# Mutations in an antibody Fv against General stress protein 14

Target, bacterial General stress protein 14: MVKESDVCLKTLVVVAHPNLQQSRVNKRWVEELRKHSGEVTVHDLYGAYPEKVLDIGREQALLAECERLVLQFPLQWYSTPPLLKQWLDEVFTTAWLFGPGGKAVAGKELLLAVSIGGAEETYEAGGLIGYTISELTRPLQAFANQIGMTMLPHFKFHGANQAADEQIESSAERYVRHILTPELDPRIARQRMLNEMKQKMQATL

Starting Fv: VH: EVQLVESGGGLVQPGGSLRLSCAASGYDVSSYYMHWVRQAPGKGLEWVGYNIDYRLRENYNEKFKGRFTISSDKSKNTAYLQMNSLRAEDTAVYYCSRGRGVRHLSYWGQGTLVTVSS VL: DIQMTQSPSSLSASVGDRVTITCRASQANGYVLAWYQQKPGKAPKLLIYSASNLQTGVPSRFSGSGSGTDFTLTISSLQPEDFATYYCQEGQSQDLTFGQGTKVEIK

Computed backbone of the complex, before any changes:
């Protein structure tokens, strides 16, 4: 029997919702995640820090323990909720990231799980908002690039304000399936395919 | 049951090469970090490096870069430590160890002795 | 490079004694520290991870504490089977560093 400490690589989900208990979508996602506690650590940022005073050492220890970081949040004014921004600013210190001892998060994976109140078509060219979610989250891509994390395909759920209960339920199942997929990085999949082709060519020579 | 068995140790002359094997059973070697740790006679533990196949990543103690290479073969469920340009100070028992991530070395093999001597 | 310094390098104690071993990191690195036990001729065994979490199957007389640069392994009531060498290990930077070891001998 495999001991609990030896289970699959840990995924850390940092949930940043200012009012999680009243959120239909984000609350349901957290409920589904908690069914997978052997594989996923759920960290409710607003619930842990009602006074907004972060324990930086503790947050860094959580990050060090995981191999995949998921930032789960509702899109608010085209960006993250404020405590998530504070978390990014305070926890990822230069000394911790790049000081003696090497690269604290280099090679770890980063994934965004974003709920969006409005319909998907409003976040396209010619739509009412006119910018895609990928465009609006570019600062987080830049952050990942700078600290050596690999950005993975996002999980998005549009129409959160008007979604039916069945759509929300379905989204929770898809969400967990997405973030628990071991090889989610398309660059690794492509490189593995290229390596296999190279080996076959060498064997036929 | 998870088991790790090292082999391939022995006597080798300075400047020589040796490849150690770590045969894994009870799990898929490509899905977990595999570390190598050595211990010179009467000395403490020294981390050599790791690889993780499903992320195509490896990392080494700077001391060994260029001389040691860690790899794995999923079809044989085996990890390898290739050691080149061996020196007398490389004499040690070499352990493989499975980590869930970079830090938790939960399963260890029995070790294999490498002696570098003329 | 983070250096890990253990104190003491060796100690002698009687069965039933409370034993404390310290580990100091050259740089503050949060709560990322593991403790291992090694008996002669055997591979190391993980006791404590993340500074204070007890590995499954490890007796509750073992405990860990500390953060930043200073960490402690405590054996609350030493047993004959605890006669071994103990190592701390830091890994927050993805490069692992072990302390030099502490040998615990029974009087």

Residues are numbered sequentially along each chain, not by an antibody scheme. Binder residues are marked VH or VL. The structures and binding effects below, however plausible, were computed and never measured.

The site combined helices and loops with a little strand. In the starting model, VH met the target's acidic Glu67 and Glu109 and the hydrocarbon side chains of its Leu9 and Ile188. VL lay against the target's helix around Ala61 and its loop from Pro100 to Ala106. Each mutant was built on and compared with the reference, the best design up to that point.

## Proline in place of VH Arg57, glutamine in place of VL Tyr49

VH Arg57, in CDR-H2, rested against target Gly107, while the framework residue VL Tyr49 grazed target Ser5. Compared with the reference, the double mutant showed a loss of predicted affinity and was dropped. It could not be placed reliably on the target. Proline may have strained the loop, but the two mutations were not separated.

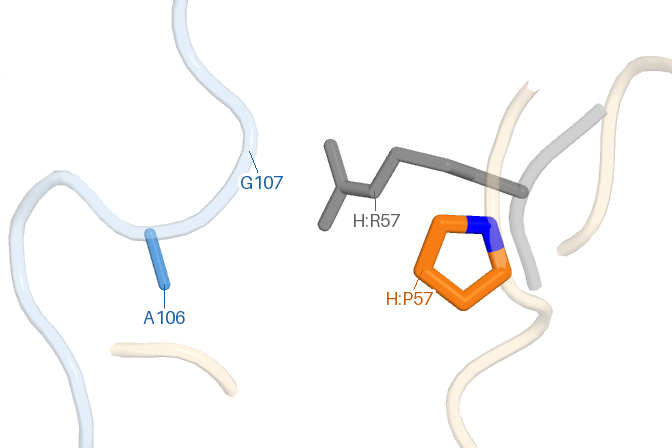
Proline in place of VH Arg57, laid onto the earlier design's pose near target Ala106 and Gly107, with the old side chain gray, the new one orange and target residues blue. Here and below, any dashes link polar atoms that lie close in one sampled model; only those that persist from model to model count as bonds in the text.

## Glutamate in place of VH Arg55

VH Arg55, in CDR-H2, formed salt bridges with target Glu67 and Glu109 and a hydrogen bond to the Glu67 backbone. Modeling suggested that glutamate loosened binding, so arginine stayed. The mutant's pose was uncertain. Removing the positive charge probably cost the salt bridges, and a carboxylate would also be repelled by this acidic patch.

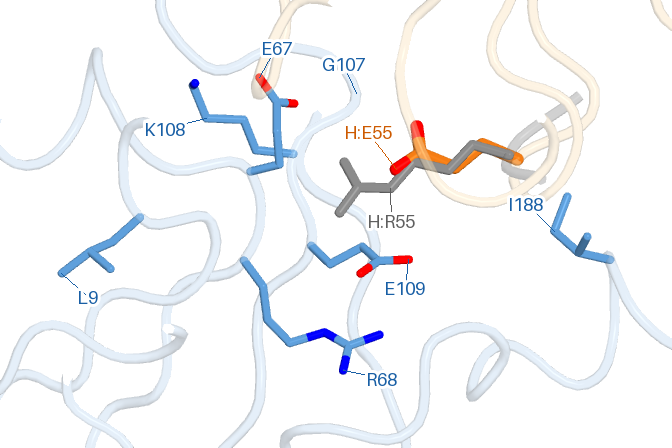
Glutamate in place of VH Arg55, with target Glu67, Arg68 and Glu109.

## Isoleucine in place of VL Ser93

VL Ser93, in CDR-L3, lay against target Gly101 and Gly102 and hydrogen-bonded to the Gly101 backbone. Taken alone, isoleucine was predicted to give weaker binding than the reference, and it was discarded. No dependable pose emerged. A bulky, branched side chain without a hydroxyl may fit poorly so close to the target's backbone.

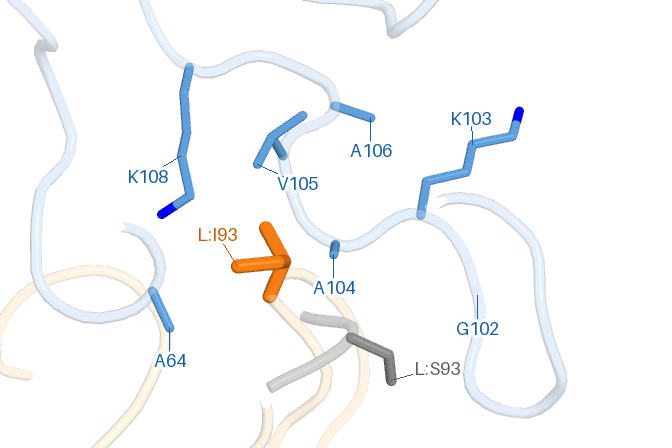
Isoleucine in place of VL Ser93, laid onto the earlier design's pose beside target Gly102 to Ala106.

## Tyrosine in place of VH Arg98, histidine in place of VH Val102

In CDR-H3, VH Arg98 only brushed target Asp6, and VH Val102 only brushed target Glu67. The paired change decreased predicted affinity and was not kept. The model gave no trustworthy arrangement of the complex, and the faint original contacts did not explain the loss.

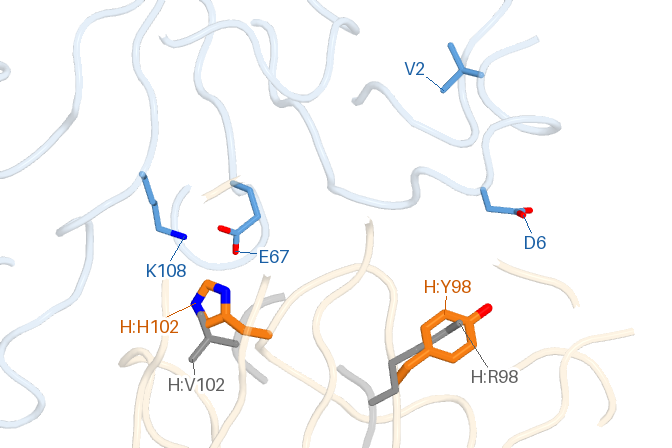
Tyrosine in place of VH Arg98 and histidine in place of VH Val102, with target Asp6, Glu67 and Lys108.

## Arginine in place of VH His104

VH His104, in CDR-H3, made marginal contact with target Glu65. Relative to the reference, the arginine mutant showed a gain in predicted affinity and became the new reference. The arginine held no steady contact, and VH Arg100 came near the like-charged target Lys10, so the contacts did not account for the gain. Longer-range attraction to target Glu65 was one possibility.

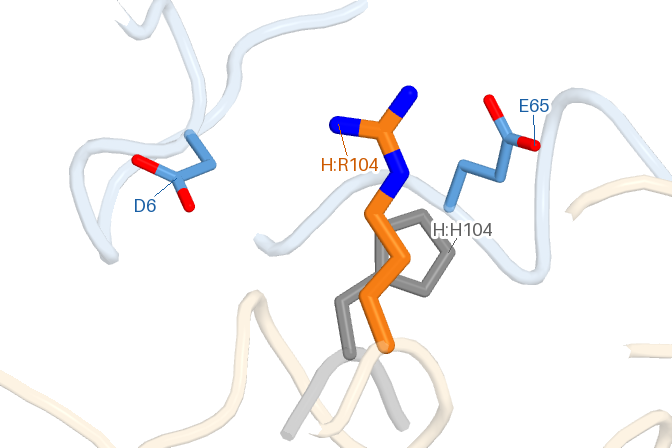
Arginine in place of VH His104, with target Asp6 and Glu65.

## Asparagine in place of VH Leu56, arginine in place of VL Gly30

VH Leu56, in CDR-H2, packed against target Ile188 and Gln191, and VL Gly30, in CDR-L1, skimmed target Gly57. The calculation suggested that the pair loosened binding greatly, and both were dropped. The complex had no reliable pose. Asparagine may have spoiled the hydrophobic packing, or arginine may have been repelled by target Arg58.

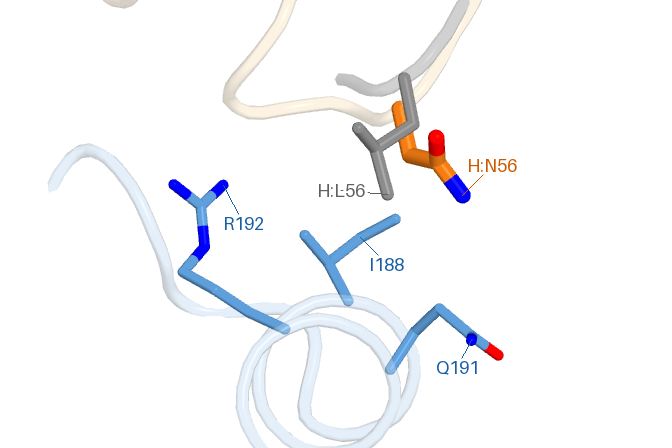
Asparagine in place of VH Leu56, with target Ile188, Gln191 and Arg192.

## Methionine, aspartate and tyrosine in place of VL Val32, Ser52 and Gln92

VL Val32 (CDR-L1) touched target Ala61, VL Ser52 (CDR-L2) had no lasting contact, and VL Gln92 (CDR-L3) leaned on target Trp96. Taken together, the three mutations were predicted to give tighter binding, and all were carried forward.

VL Met32 reached target Gln60, Ala64 and Trp96, and VL Asp52 formed a salt bridge with target Arg58. VL Tyr92 still packed against target Trp96 and added hydrogen bonds to it. VH Arg104 also now paired with target Glu65. Fuller packing and matched charges probably helped, though no mutation could be credited individually.

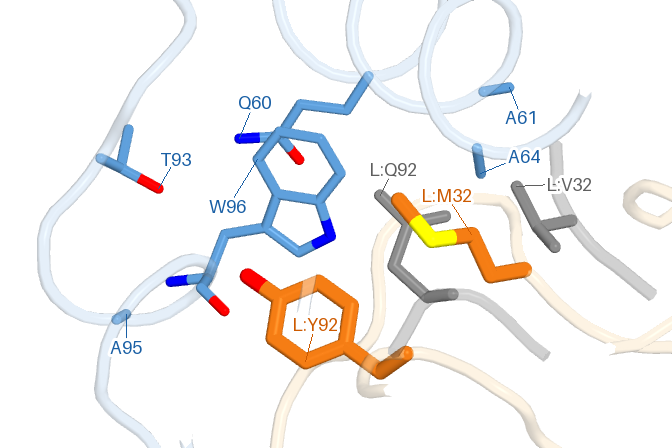
Tyrosine in place of VL Gln92 and methionine in place of VL Val32, with target Gln60, Ala61, Ala64 and Trp96.

## Arginine in place of VH Ser31, phenylalanine in place of VH Tyr33

In CDR-H1, VH Ser31 grazed target Cys8, while VH Tyr33 packed against target Glu67 and hydrogen-bonded to it. The double change increased computed affinity, and this mutant became the reference.

VH Arg31 lay against target Pro182. VH Phe33 gave up the hydrogen bond but contacted both target Glu67 and Leu9, and VH Ile52 joined it on that leucine. VH Arg57 gained a salt bridge with target Glu67 as VH Arg55 lost contacts there. The hydroxyl thus appeared dispensable, perhaps because of better hydrophobic burial and a new partner for the glutamate.

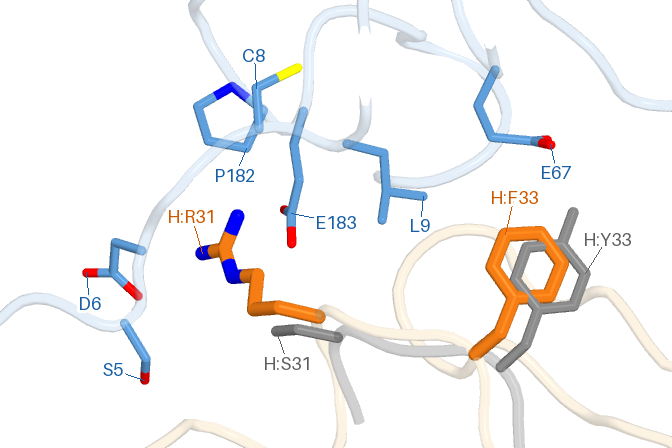
Arginine in place of VH Ser31 and phenylalanine in place of VH Tyr33, with target Cys8, Leu9, Glu67 and Pro182.

## Aspartate in place of VH Val102

VH Val102 still made only glancing contact with target Glu67. Against the reference, the aspartate mutant showed higher predicted affinity and was adopted. VH Asp102 formed a salt bridge with target Lys108 and, through its backbone, a hydrogen bond to target Glu67. VH Arg103 gained a hydrogen bond to the backbone of target Ala104. These apparently outweighed the nearby like charge of Glu67 and some lost contacts with target Glu65 and Leu9. The earlier histidine had offered no negative charge for the lysine.

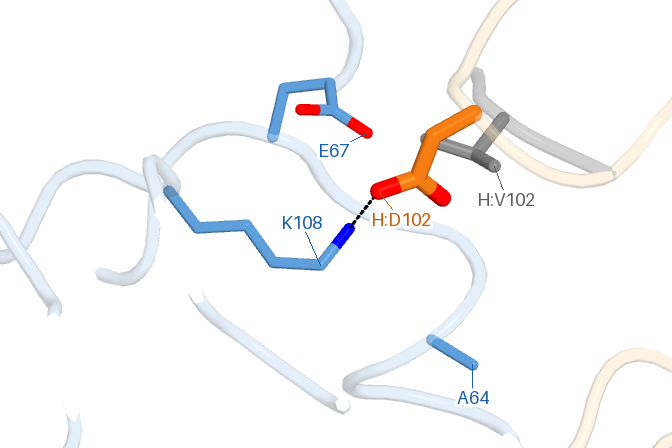
Aspartate in place of VH Val102, with target Ala64, Glu67 and Lys108.

## Methionine, threonine and leucine in place of VH Leu56, VH Arg103 and VL Met32

VH Leu56 sat on target Ile188 and Gln191. VH Arg103, in CDR-H3, touched target Ala64 and bonded to the Ala104 backbone, close to Lys108. VL Met32 spanned target Gln60, Ala61, Ala64 and Trp96. The modeled complex suggested that the triple mutation loosened binding sharply, and the reference stood.

VH Met56 traded target Ile188 for Arg192, VH Thr103 barely reached target Glu65, and VL Leu32 retained only the alanines. Each gave up contacts, so the loss may have been shared.

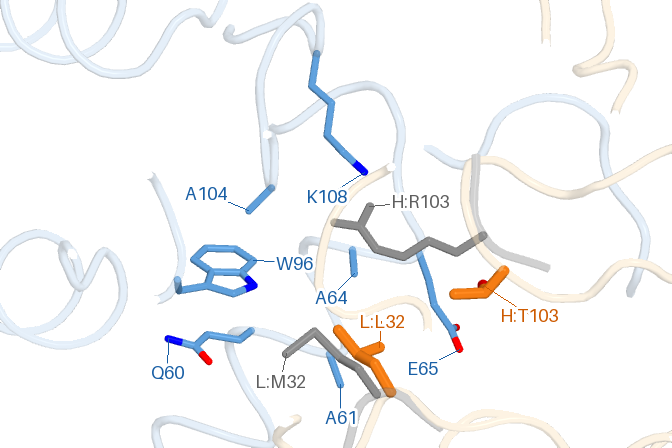
Leucine in place of VL Met32 and threonine in place of VH Arg103, with target Gln60, Ala64, Trp96 and Ala104.

## Leucine in place of VH Phe33

VH Phe33 packed against target Leu9 and Glu67. On its own, leucine was predicted to make binding far weaker, so phenylalanine stayed. VH Leu33 lost target Leu9 and scarcely touched Glu67, and CDR-H3 lost hydrogen bonds to the target's backbone. Since tyrosine and phenylalanine had both packed on Glu67, the position probably needed the reach and flat face of an aromatic ring.

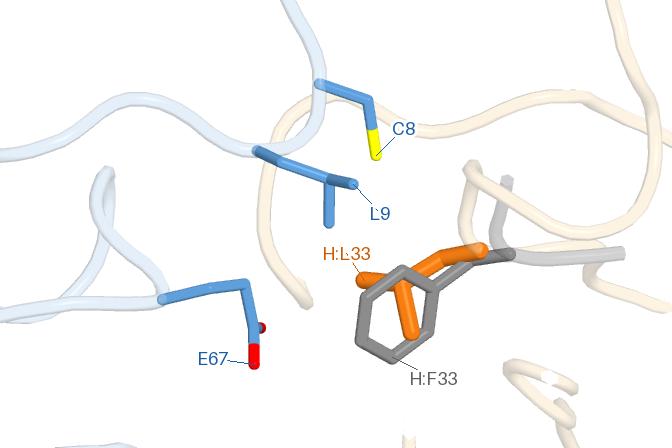
Leucine in place of VH Phe33, with target Cys8, Leu9 and Glu67.

## Leucine in place of VH Arg55, alanine in place of VH Asp102

VH Arg55 paired with target Glu109 and bonded to the Gly107 backbone, while VH Asp102 paired with target Lys108 and bonded to Glu67. The two changes greatly decreased predicted affinity and were discarded. VH Leu55 settled on target Leu9, and VH Ala102 merely brushed target Glu67. The new packing apparently could not replace the salt bridges, consistent with the earlier single mutants at both positions.

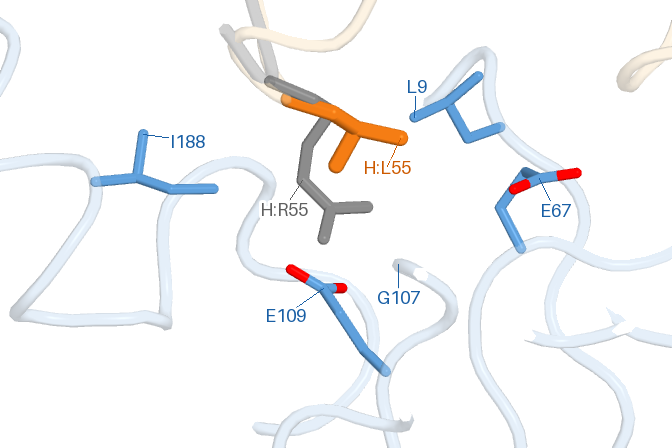
Leucine in place of VH Arg55, with target Leu9, Gly107 and Glu109.

## Threonine in place of VH Gly101, isoleucine in place of VL Asn29

VH Gly101 (CDR-H3) grazed target Glu67, and VL Asn29 (CDR-L1) had no persistent contact. Compared with the reference, this mutant gained predicted affinity, and both mutations were kept. VH Thr101 packed against target Glu65, and VH Arg100 gained a hydrogen bond to the backbone of target Cys8. Threonine may have filled a gap and steadied the loop. VL Ile29 made no steady contact, but an indirect contribution could not be excluded.

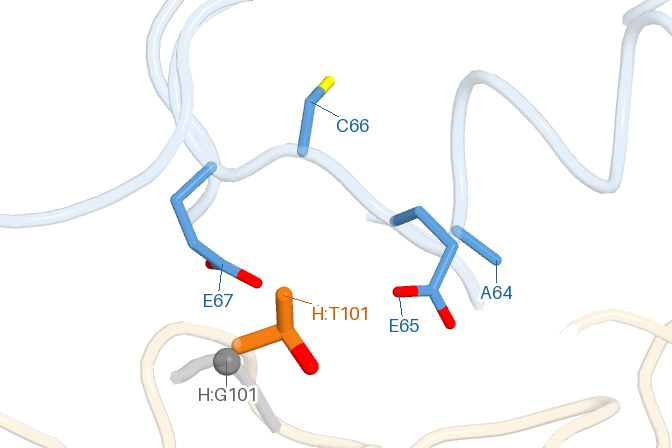
Threonine in place of VH Gly101, with target Ala64 to Glu67.

## Glycine in place of VL Tyr31, proline in place of VL Asp95

VL Tyr31 (CDR-L1) lay against target Gly57 and Arg58, and VL Asp95 (CDR-L3) just touched target Gly101. The model suggested that the pair loosened binding, and neither was retained. VL Gly31 only skimmed target Gly57 and Ala61, VL Pro95 held no contact, and VH Asp102 lost its bonds to target Glu67 and Lys108. Removing the ring or reshaping CDR-L3 may have shifted the Fv.

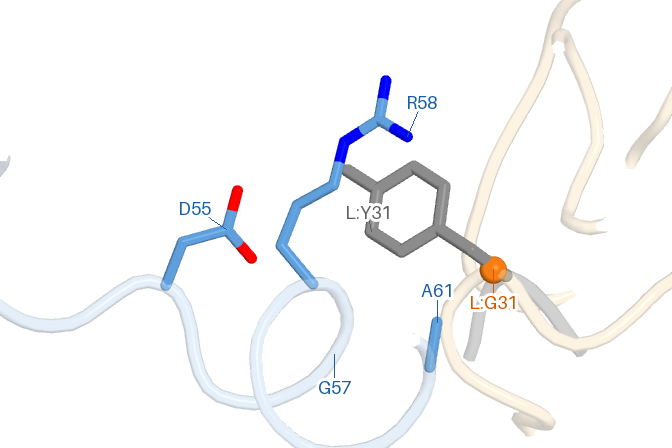
Glycine in place of VL Tyr31, with target Gly57, Arg58 and Ala61.

## The resulting design

The best design overall was the mutant that added VH Thr101 and VL Ile29. It also carried VH Arg31, Phe33, Asp102 and Arg104, and VL Met32, Asp52 and Tyr92. Its interface was modeled confidently, and its predicted binding was far better than the starting Fv's.

Final Fv: VH: EVQLVESGGGLVQPGGSLRLSCAASGYDVSRYFMHWVRQAPGKGLEWVGYNIDYRLRENYNEKFKGRFTISSDKSKNTAYLQMNSLRAEDTAVYYCSRGRTDRRLSYWGQGTLVTVSS VL: DIQMTQSPSSLSASVGDRVTITCRASQAIGYMLAWYQQKPGKAPKLLIYSADNLQTGVPSRFSGSGSGTDFTLTISSLQPEDFATYYCQEGYSQDLTFGQGTKVEIK

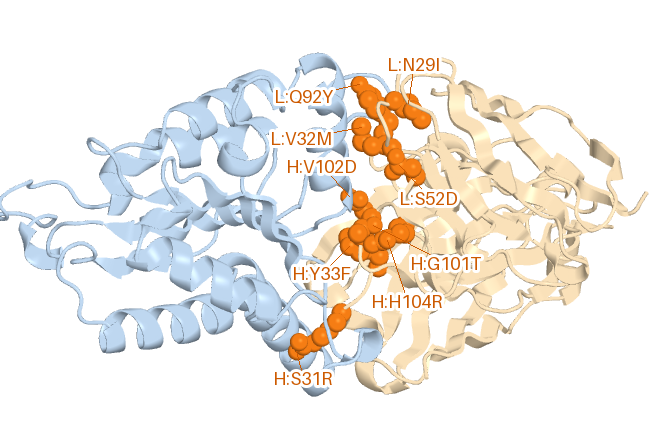
The whole final complex, with the target pale blue, the binder pale orange and the side chains that differ from the start as orange spheres.

## What the predictions favor against this target

The predictions favored charges matched to their local partners. Single mutants supported arginine at VH 55, facing target Glu109, aspartate at VH 102, facing target Lys108, and arginine at VH 104, which eventually paired with target Glu65. They also supported an aromatic ring at VH 33, over target Leu9 and Glu67, and small, polar serine at VL 93, beside target Gly101.

Other preferences rested on combined mutations and were less certain. They included VL Met32 and Tyr92 around target Trp96, VL Tyr31 and Asp52 at target Arg58, VH Leu56 on target Ile188, and VH Thr101 on target Glu65. VH Arg57 and Arg103 also appeared useful for reaching the target's backbone.

The predictions argued against reversing or removing a paired charge, putting a bulky branched residue against the target's glycine-rich loop, and shortening side chains that reached its hydrophobic surfaces.